The target is a DUF3617 family protein from an unclassified Brevundimonas, possibly just one domain of it.

Target sequence: MRFLPLMIAASGALALTACSQADRKDAGEPVEATASESGAPITTADFPSPRAGLWRTTTVRDGGEPEIETRCEGPAKPFETPEAMEGCTDTASRIPGGVRFDRKCMADGKPASLSITMTGDFKTRANMNMDYKATLPNGETVESSERGQSVYLGPCAAGQAPGVVEDGQE

Starting nanobody, numbered sequentially along the chain: EVQLVESGGGLVQPGGSLRLSCAASGGDSNLYNVGWFRQAPGKEREFVAAINSLVRMLAYADSVKGRFTISADNSKNTAYLQMNSLKPEDTAVYYCAKRRSPRSYDWGQGTLVTVSS

Predicted complex (target, then binder):
């Protein structure tokens, strides 16, 4: 029985966080990245989240086969910021159409980096992309990517708990 | 060629705790990017937790957040899964996996965890 490819640790955390994050309900306007024109720094508290309801996400990992998952997103939750770590620098910034989180680390003189972008209106469509690159202690370079596209399908079924929707459930 | 060996599985009552270990040996035995997966009878293998020590990131499946903790000791080439507040639905064979390439993993043989009264 084949399991879908493991997301890298950073990938898996952030992909799962993106899929499990619920946004503040916003029927009139998507939560856009603010302060893009002001130059003021932002934090992950400024990041948008999908509105509550049923979302279908198509994820492509490392150019592989699309993986499709439908989730019932509950009430808005803050973006889960990765735990701060020595040797890493975190940056949150605005980009065209959304926001970006960057973590850059140095361990034993070897660089590692993670980048996440979140774009879209977050009420009908949302995109979450992730890029990971590291130089291992043995000098090998590894890279990984996830490209997630989410489409709003409407409210969750009555009484449906937040989470992945299995076959035969509504 | 790396070999991964899981240990620490067993029978435990609901609400109990277990700590799983994954020891890597052989060729390239680092566990900088390592995860835990599980497979319950009749189900597909599912993601549980992962750690990337190079970017200092952790990942958990929603079903285990707050109850399970992944860690790695790269000086010993060993990864751990601390499982607390175990539920019957946590019953599965647990596998350690090291990412070999973007779409390819090295897997252990698994360790059985049974949560039953």
């Amino acid at each position: 029985m084949r399991f879908l490819p493991l997301m890298i640790a950073a990938s898996g955390a952030l992909a799962l966080t993106a899929c499990s994050q619920a946004d503040r309900k916003d029927a009139g306007e998507p939560v856009e990245a603010t302060a893009s024109e002001s130059g003021a720094p932002i934090t992950t508290a400024d990041f948008p989240s999908p509105r509550a309801g049923l979302w279908r996400t198509t994820t492509v990992r490392d150019g592989g086969e699309p993986e499709i998952e439908t989730r019932c997103e509950g009430p808005a939750k803050p973006f889960e910021t990765p735990e701060a770590m020595e040797g890493c620098t975190d940056t949150a910034s605005r980009i065209p159409g959304g926001v970006r989180f960057d973590r850059k680390c140095m361990a034993d003189g070897k660089p590692a980096s993670l980048s996440i972008t979140m774009t879209g209106d977050f009420k009908t469509r949302a995109n979450m992309n992730m890029d990971y690159k590291a130089t291992l202690p043995n000098g090998e370079t590894v890279e990984s990517s996830e490209r997630g596209q989410s489409v709003y399908l409407g409210p969750c079924a009555a009484g449906q708990a937040p989470g992945v929707v299995e076959d035969g459930q509504e | 060629e790396v070999q991964l060996v899981e240990s620490g599985g067993g029978l435990v009552q609901p609400g109990g705790s277990l700590r799983l270990s994954c020891a890597a040996s052989g060729g390239d035995s680092n566990l900088y990017n390592v995860g835990w997966f599980r497979q319950a009878p009749g189900k597909e293998r599912e993601f549980v937790a992962a750690i990337n020590s190079l970017v200092r990131m952790l990942a958990y499946a929603d079903s285990v957040k707050g109850r399970f903790t992944i860690s790695a000791d790269n000086s010993k080439n060993t990864a751990y899964l601390q499982m607390n507040s175990l539920k019957p639905e946590d019953t599965a064979v647990y596998y350690c996996a090291k990412r070999r390439s973007p779409r390819s993993y090295d897997w252990g043989q698994g360790t059985l965890v049974t949560v039953s009264s």

All structures here are computed, and every change in binding is a prediction rather than a measurement.

What does Leu54 to Gln do in the nanobody's CDR2?

Predicted binding is much weaker. Leu54 lightly brushes a mostly hydrophobic target patch that includes Ala112, Tyr132, Ala134 and Leu136. Glutamine's polar amide probably suits it poorly, though the candidate cannot be placed reliably enough to show new contacts.

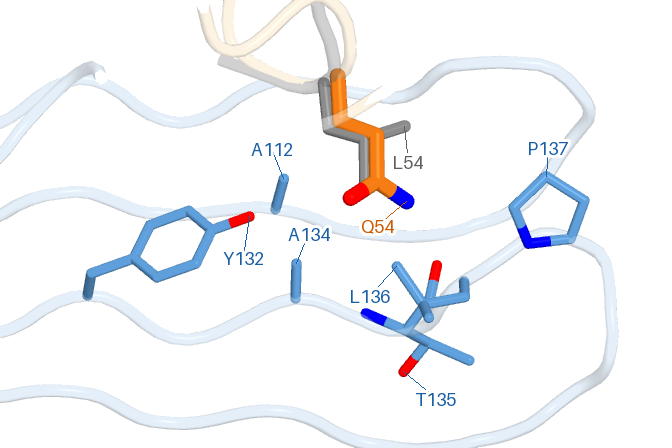
Leu54 to Gln, overlaid on the earlier pose near target Tyr132 and Leu136, with the old side chain gray, the new orange and the target blue. These views use one predicted model apiece and draw its polar contacts as dashes; only those that persist from model to model count as bonds in the text.

How about Ile51 to Asn in CDR2, with Arg103 to Lys in CDR3?

Predicted affinity falls. Asn51 grazes target Ile8, where isoleucine had no stable contact, and Lys103 rests against target Asp62, which arginine only skimmed. The nanobody also shifts, breaking the salt bridge from its own Asp62 to target Arg71, which may outweigh those gains.

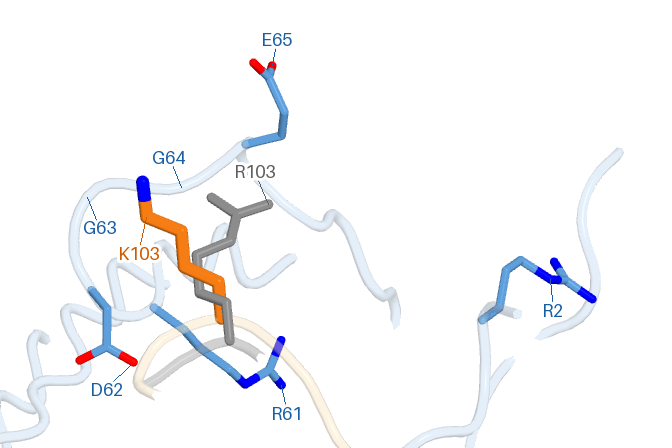
Arg103 to Lys, near target Arg61, Asp62 and Gly63.

What follows from Arg56 to Glu in CDR2?

This edit is predicted to weaken binding. Arg56 lies against target Met85 and makes a backbone hydrogen bond to target Arg103. Shorter and oppositely charged, glutamate keeps neither contact, and the nanobody sits differently.

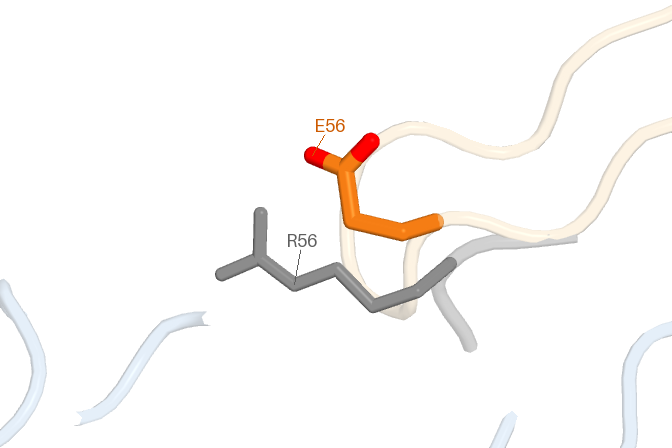
Arg56 to Glu, with the old binder overlaid on the new pose and no target residue near enough to draw.

How do Leu54 to Phe and Leu58 to Ile fare in CDR2?

Predicted affinity is lower. Phe54 presses against target Ala134, Leu136 and Val142, a firmer contact than leucine's, while neither residue at 58 engages the target. The pose shifts, but the contacts leave the decline unexplained.

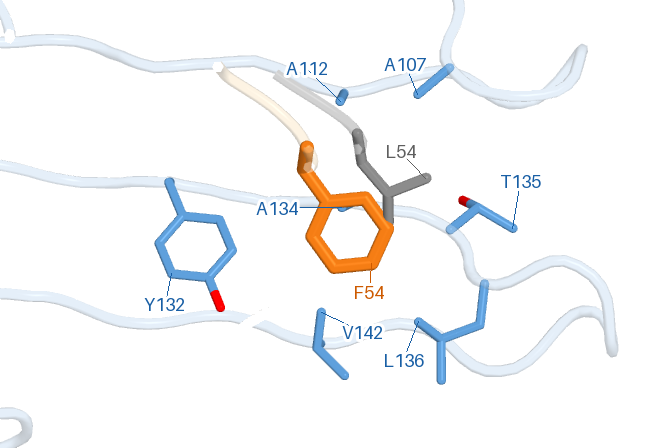
Leu54 to Phe, beside target Ala134, Leu136 and Val142.

What happens in CDR1 with Asn30 to Tyr and Tyr32 to His?

Predicted affinity rises, and this candidate becomes the working design. Asn30 had no lasting contact, whereas Tyr30 covers target Leu136 and Pro137. His32 meets Leu136, where Tyr32 met Pro137. Fuller burial of this nonpolar patch plausibly helps, as may new contacts with target Pro5 and Met7 in the shifted pose.

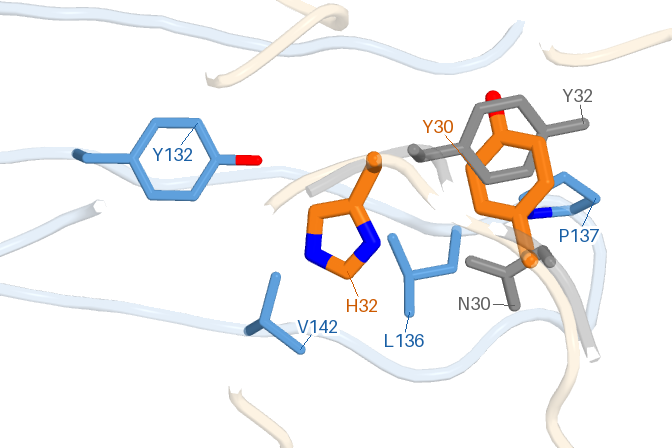
Asn30 to Tyr and Tyr32 to His, near target Leu136 and Pro137.

And Asn52 to Gln in CDR2?

Predicted binding is stronger, so Gln52 is kept. The longer side chain still lies against target Tyr132 but gives up asparagine's hydrogen bond to it. The benefit may be indirect: His32 now reaches target Val142, and the nanobody's Arg45 and Trp107 meet target Phe3.

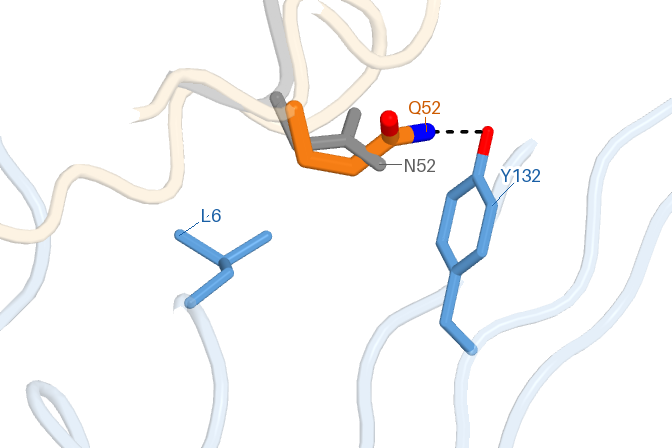
Asn52 to Gln, near target Leu6 and Tyr132.

What comes of Gln52 to Lys together with Met57 to Leu, also in CDR2?

The pair is predicted to strengthen binding and joins the working design. Lys52 adds target Met130 to the Tyr132 contact, presumably through its long hydrocarbon stem. Leu57 keeps methionine's contact with target Leu114 and trades Pro82 for Leu14 and Met130. Both may help bury this hydrophobic cluster.

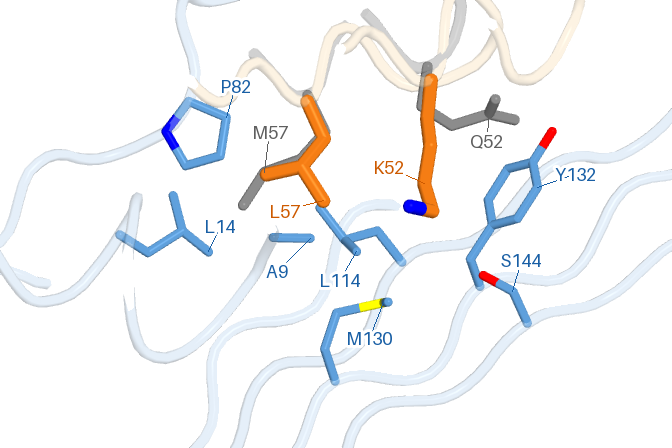
Gln52 to Lys and Met57 to Leu, among target Leu14, Leu114, Met130 and Tyr132.

Where do Leu57 to Lys and, in CDR3, Tyr105 to Met lead?

Predicted affinity falls sharply. Lys57 loses leucine's hold on target Leu14, Leu114 and Met130, and Met105 loses tyrosine's on target Leu6. As the pose shifts, Arg56 also leaves target Ala84 and Met85. A charge in the hydrophobic cluster is a likely cause, although neither edit is tested alone.

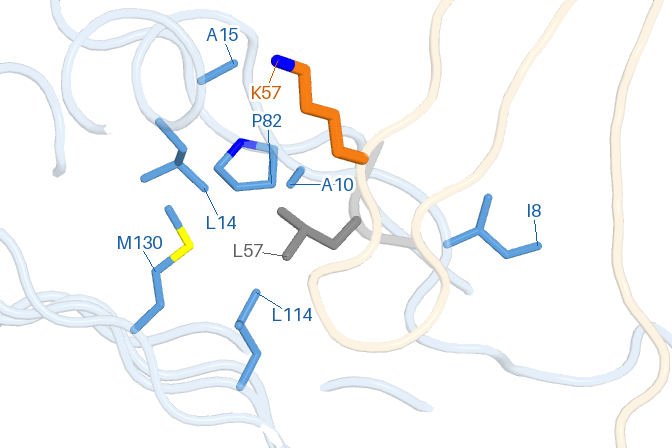
Leu57 to Lys, near target Leu14, Leu114 and Met130.

What is the effect of Val55 to Trp in CDR2?

Predicted binding is far weaker. Val55 nestles among target Ala112, Ser113, Leu114 and Tyr132, and its backbone hydrogen bonds to target Arg103. No dependable pose emerges with tryptophan, which is probably too large for that space.

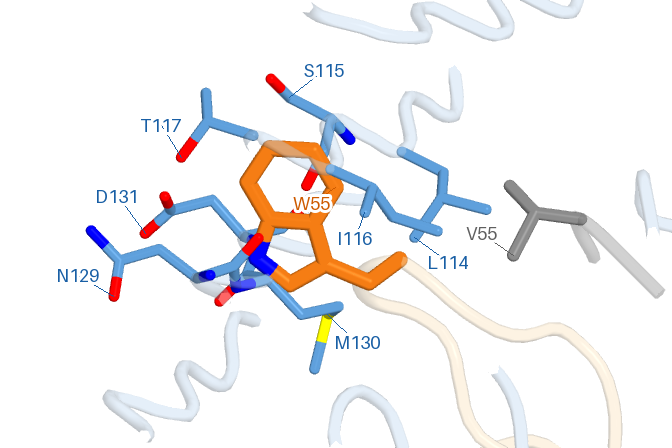
Val55 to Trp, overlaid on the earlier pose near target Leu114, Ile116 and Met130.

How does a candidate with Lys52 to Arg and Tyr105 to Pro compare?

Its predicted affinity is lower. Arg52 keeps target Tyr132 and gains a hydrogen bond to Ser144 and a salt bridge to Glu146, but drops Met130. Pro105 leaves target Leu6, and the nanobody's Arg99 and Pro102 lose target Asp62. Proline's rigid backbone may be disturbing CDR3.

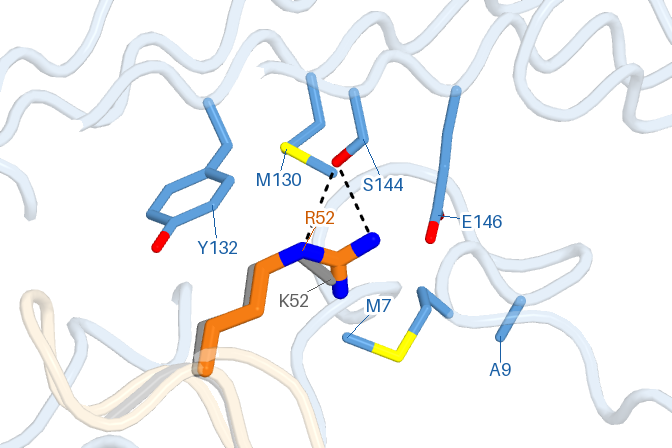
Lys52 to Arg, near target Tyr132, Ser144 and Glu146.

What about Leu54 to Ile with Tyr105 to Leu?

Predicted affinity is about the same, and the working design stands. Ile54 skims the same target patch as leucine, as befits a similar size and chemistry. Leu105 does not hold target Leu6, suggesting that tyrosine's contact there is dispensable.

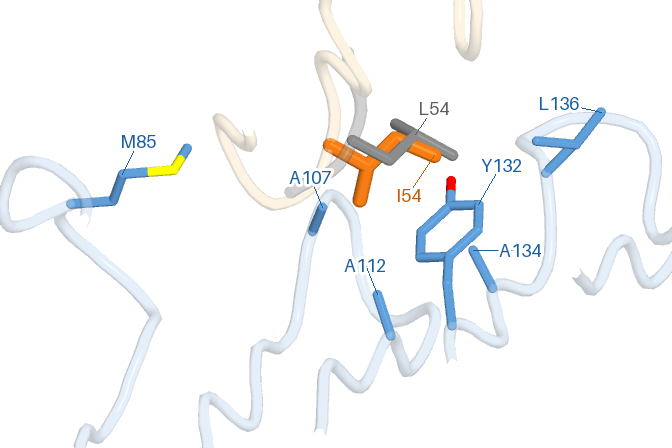
Leu54 to Ile, beside target Ala112, Tyr132, Ala134 and Leu136.

What results from Asn33 to Pro in CDR1, alongside Lys52 to Gln?

Predicted binding weakens greatly. Position 33 trades faint contacts with target Met7 and Ser144 for one with Arg61, while Gln52 hydrogen bonds to target Tyr132 but loses Met130. Tyr30 slips off target Pro137, and His32 loses Leu136 and its own hydrogen bond to Tyr132. Since an earlier working design carried Gln52, proline reshaping CDR1 is the likelier culprit.

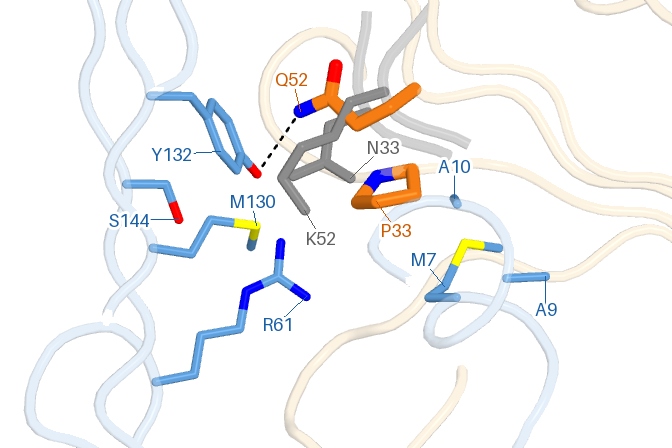
Asn33 to Pro and Lys52 to Gln, near target Arg61, Met130 and Tyr132.

How do Val34 to Arg in CDR1 and Ala50 to Trp in CDR2 play out?

Together they are predicted to weaken binding. Both original residues lightly touch target Met7. Trp50 leans on target Ile8 instead, and Arg34 finds no regular partner. These bulky replacements may crowd the nanobody's own structure, though the contacts cannot settle that.

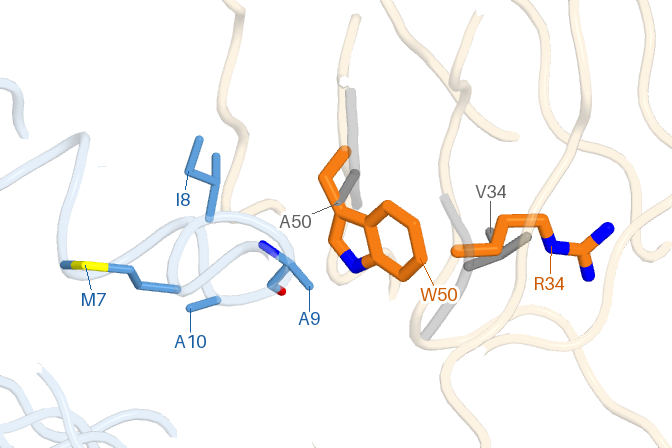
Val34 to Arg and Ala50 to Trp, near target Met7 and Ile8.

What do Arg99 to Asn and Pro102 to Asp do in CDR3?

Predicted binding hardly changes, so neither is kept. Both positions lose contact with target Asp62, including Arg99's salt bridge. The nanobody's Arg103 moves against that aspartate and may compensate.

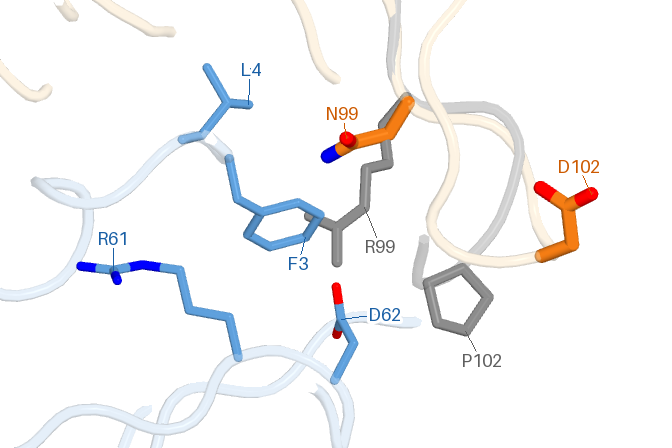
Arg99 to Asn and Pro102 to Asp, near target Arg61 and Asp62.

How does Tyr30 to Ile work with Lys52 to Tyr?

Predicted affinity holds roughly level, and the working design is unchanged. Ile30 retains target Leu136 and Pro137 and adds Asn138. Tyr52 retains target Met130 and Tyr132, adds Met7 and hydrogen bonds to Ser144. Preserving the nonpolar coverage seems to matter more than these additions.

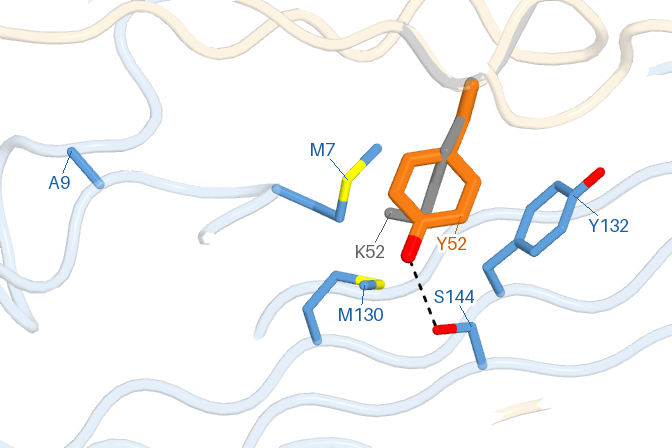
Lys52 to Tyr, among target Met7, Met130, Tyr132 and Ser144.

What happens with His32 to Ile and Val55 to Tyr?

Predicted affinity is much lower, and the candidate's placement is uncertain. Isoleucine cannot supply His32's side-chain hydrogen bond to target Tyr132, and tyrosine, like tryptophan, probably overfills Val55's niche by target Ala112 and Leu114. Either or both could be responsible.

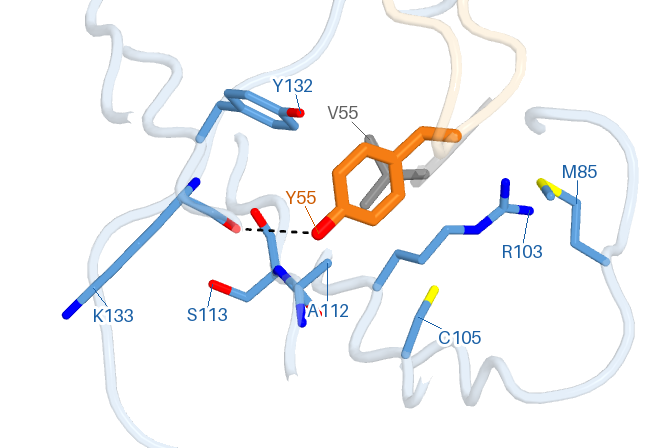
Val55 to Tyr, near target Arg103, Ala112, Ser113 and Tyr132.

And what of Ala59 to Phe in CDR2?

Predicted binding stays much the same, and the edit is not carried forward. Alanine grazes target Ile8, Ala9 and Ala13, whereas phenylalanine sits firmly against Ile8. Lys52 gains a hydrogen bond to target Ser144 as the pose shifts, with no clear benefit.

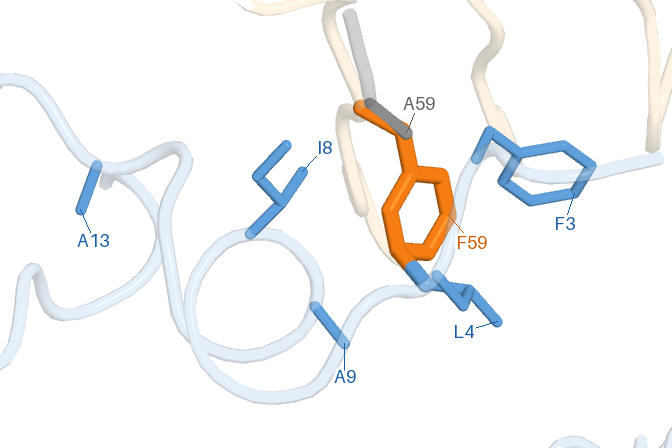
Ala59 to Phe, near target Ile8, Ala9 and Ala13.

The best design overall carries Tyr30, His32, Lys52 and Leu57. Its interface is modelled with confidence, and its predicted affinity is far higher than the starting nanobody's.

Final sequence: EVQLVESGGGLVQPGGSLRLSCAASGGDSYLHNVGWFRQAPGKEREFVAAIKSLVRLLAYADSVKGRFTISADNSKNTAYLQMNSLKPEDTAVYYCAKRRSPRSYDWGQGTLVTVSS

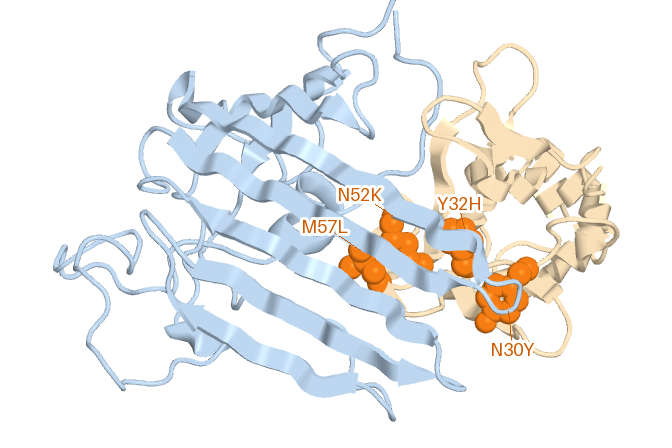
The final complex, with the target pale blue, the nanobody pale orange and the changed side chains as orange spheres.

For this target, the predictions favor covering the hydrophobic surface around its Tyr132 with CDR1 and CDR2. Nanobody position 30 suits tyrosine or isoleucine over target Leu136 and Pro137, with His32 hydrogen bonding to Tyr132. Position 52 suits lysine or tyrosine spanning target Met130 and Tyr132, and 57 suits leucine against target Leu14, Leu114 and Met130. Position 54 favors leucine or isoleucine, 55 a compact valine, and 56 arginine beside target Met85. The framework adds Phe37 against target Pro5 to Met7 and Asp62 paired with target Arg71, while the individual CDR3 contacts look more replaceable.

The predictions argue against glutamine at 54, large aromatics at 55 and glutamate at 56. Less certainly, since these come paired with other edits, they disfavor phenylalanine at 54, lysine at 57, proline at 33 or 105, and bulk at 34 and 50. An added hydrogen bond or salt bridge does not by itself assure stronger predicted binding.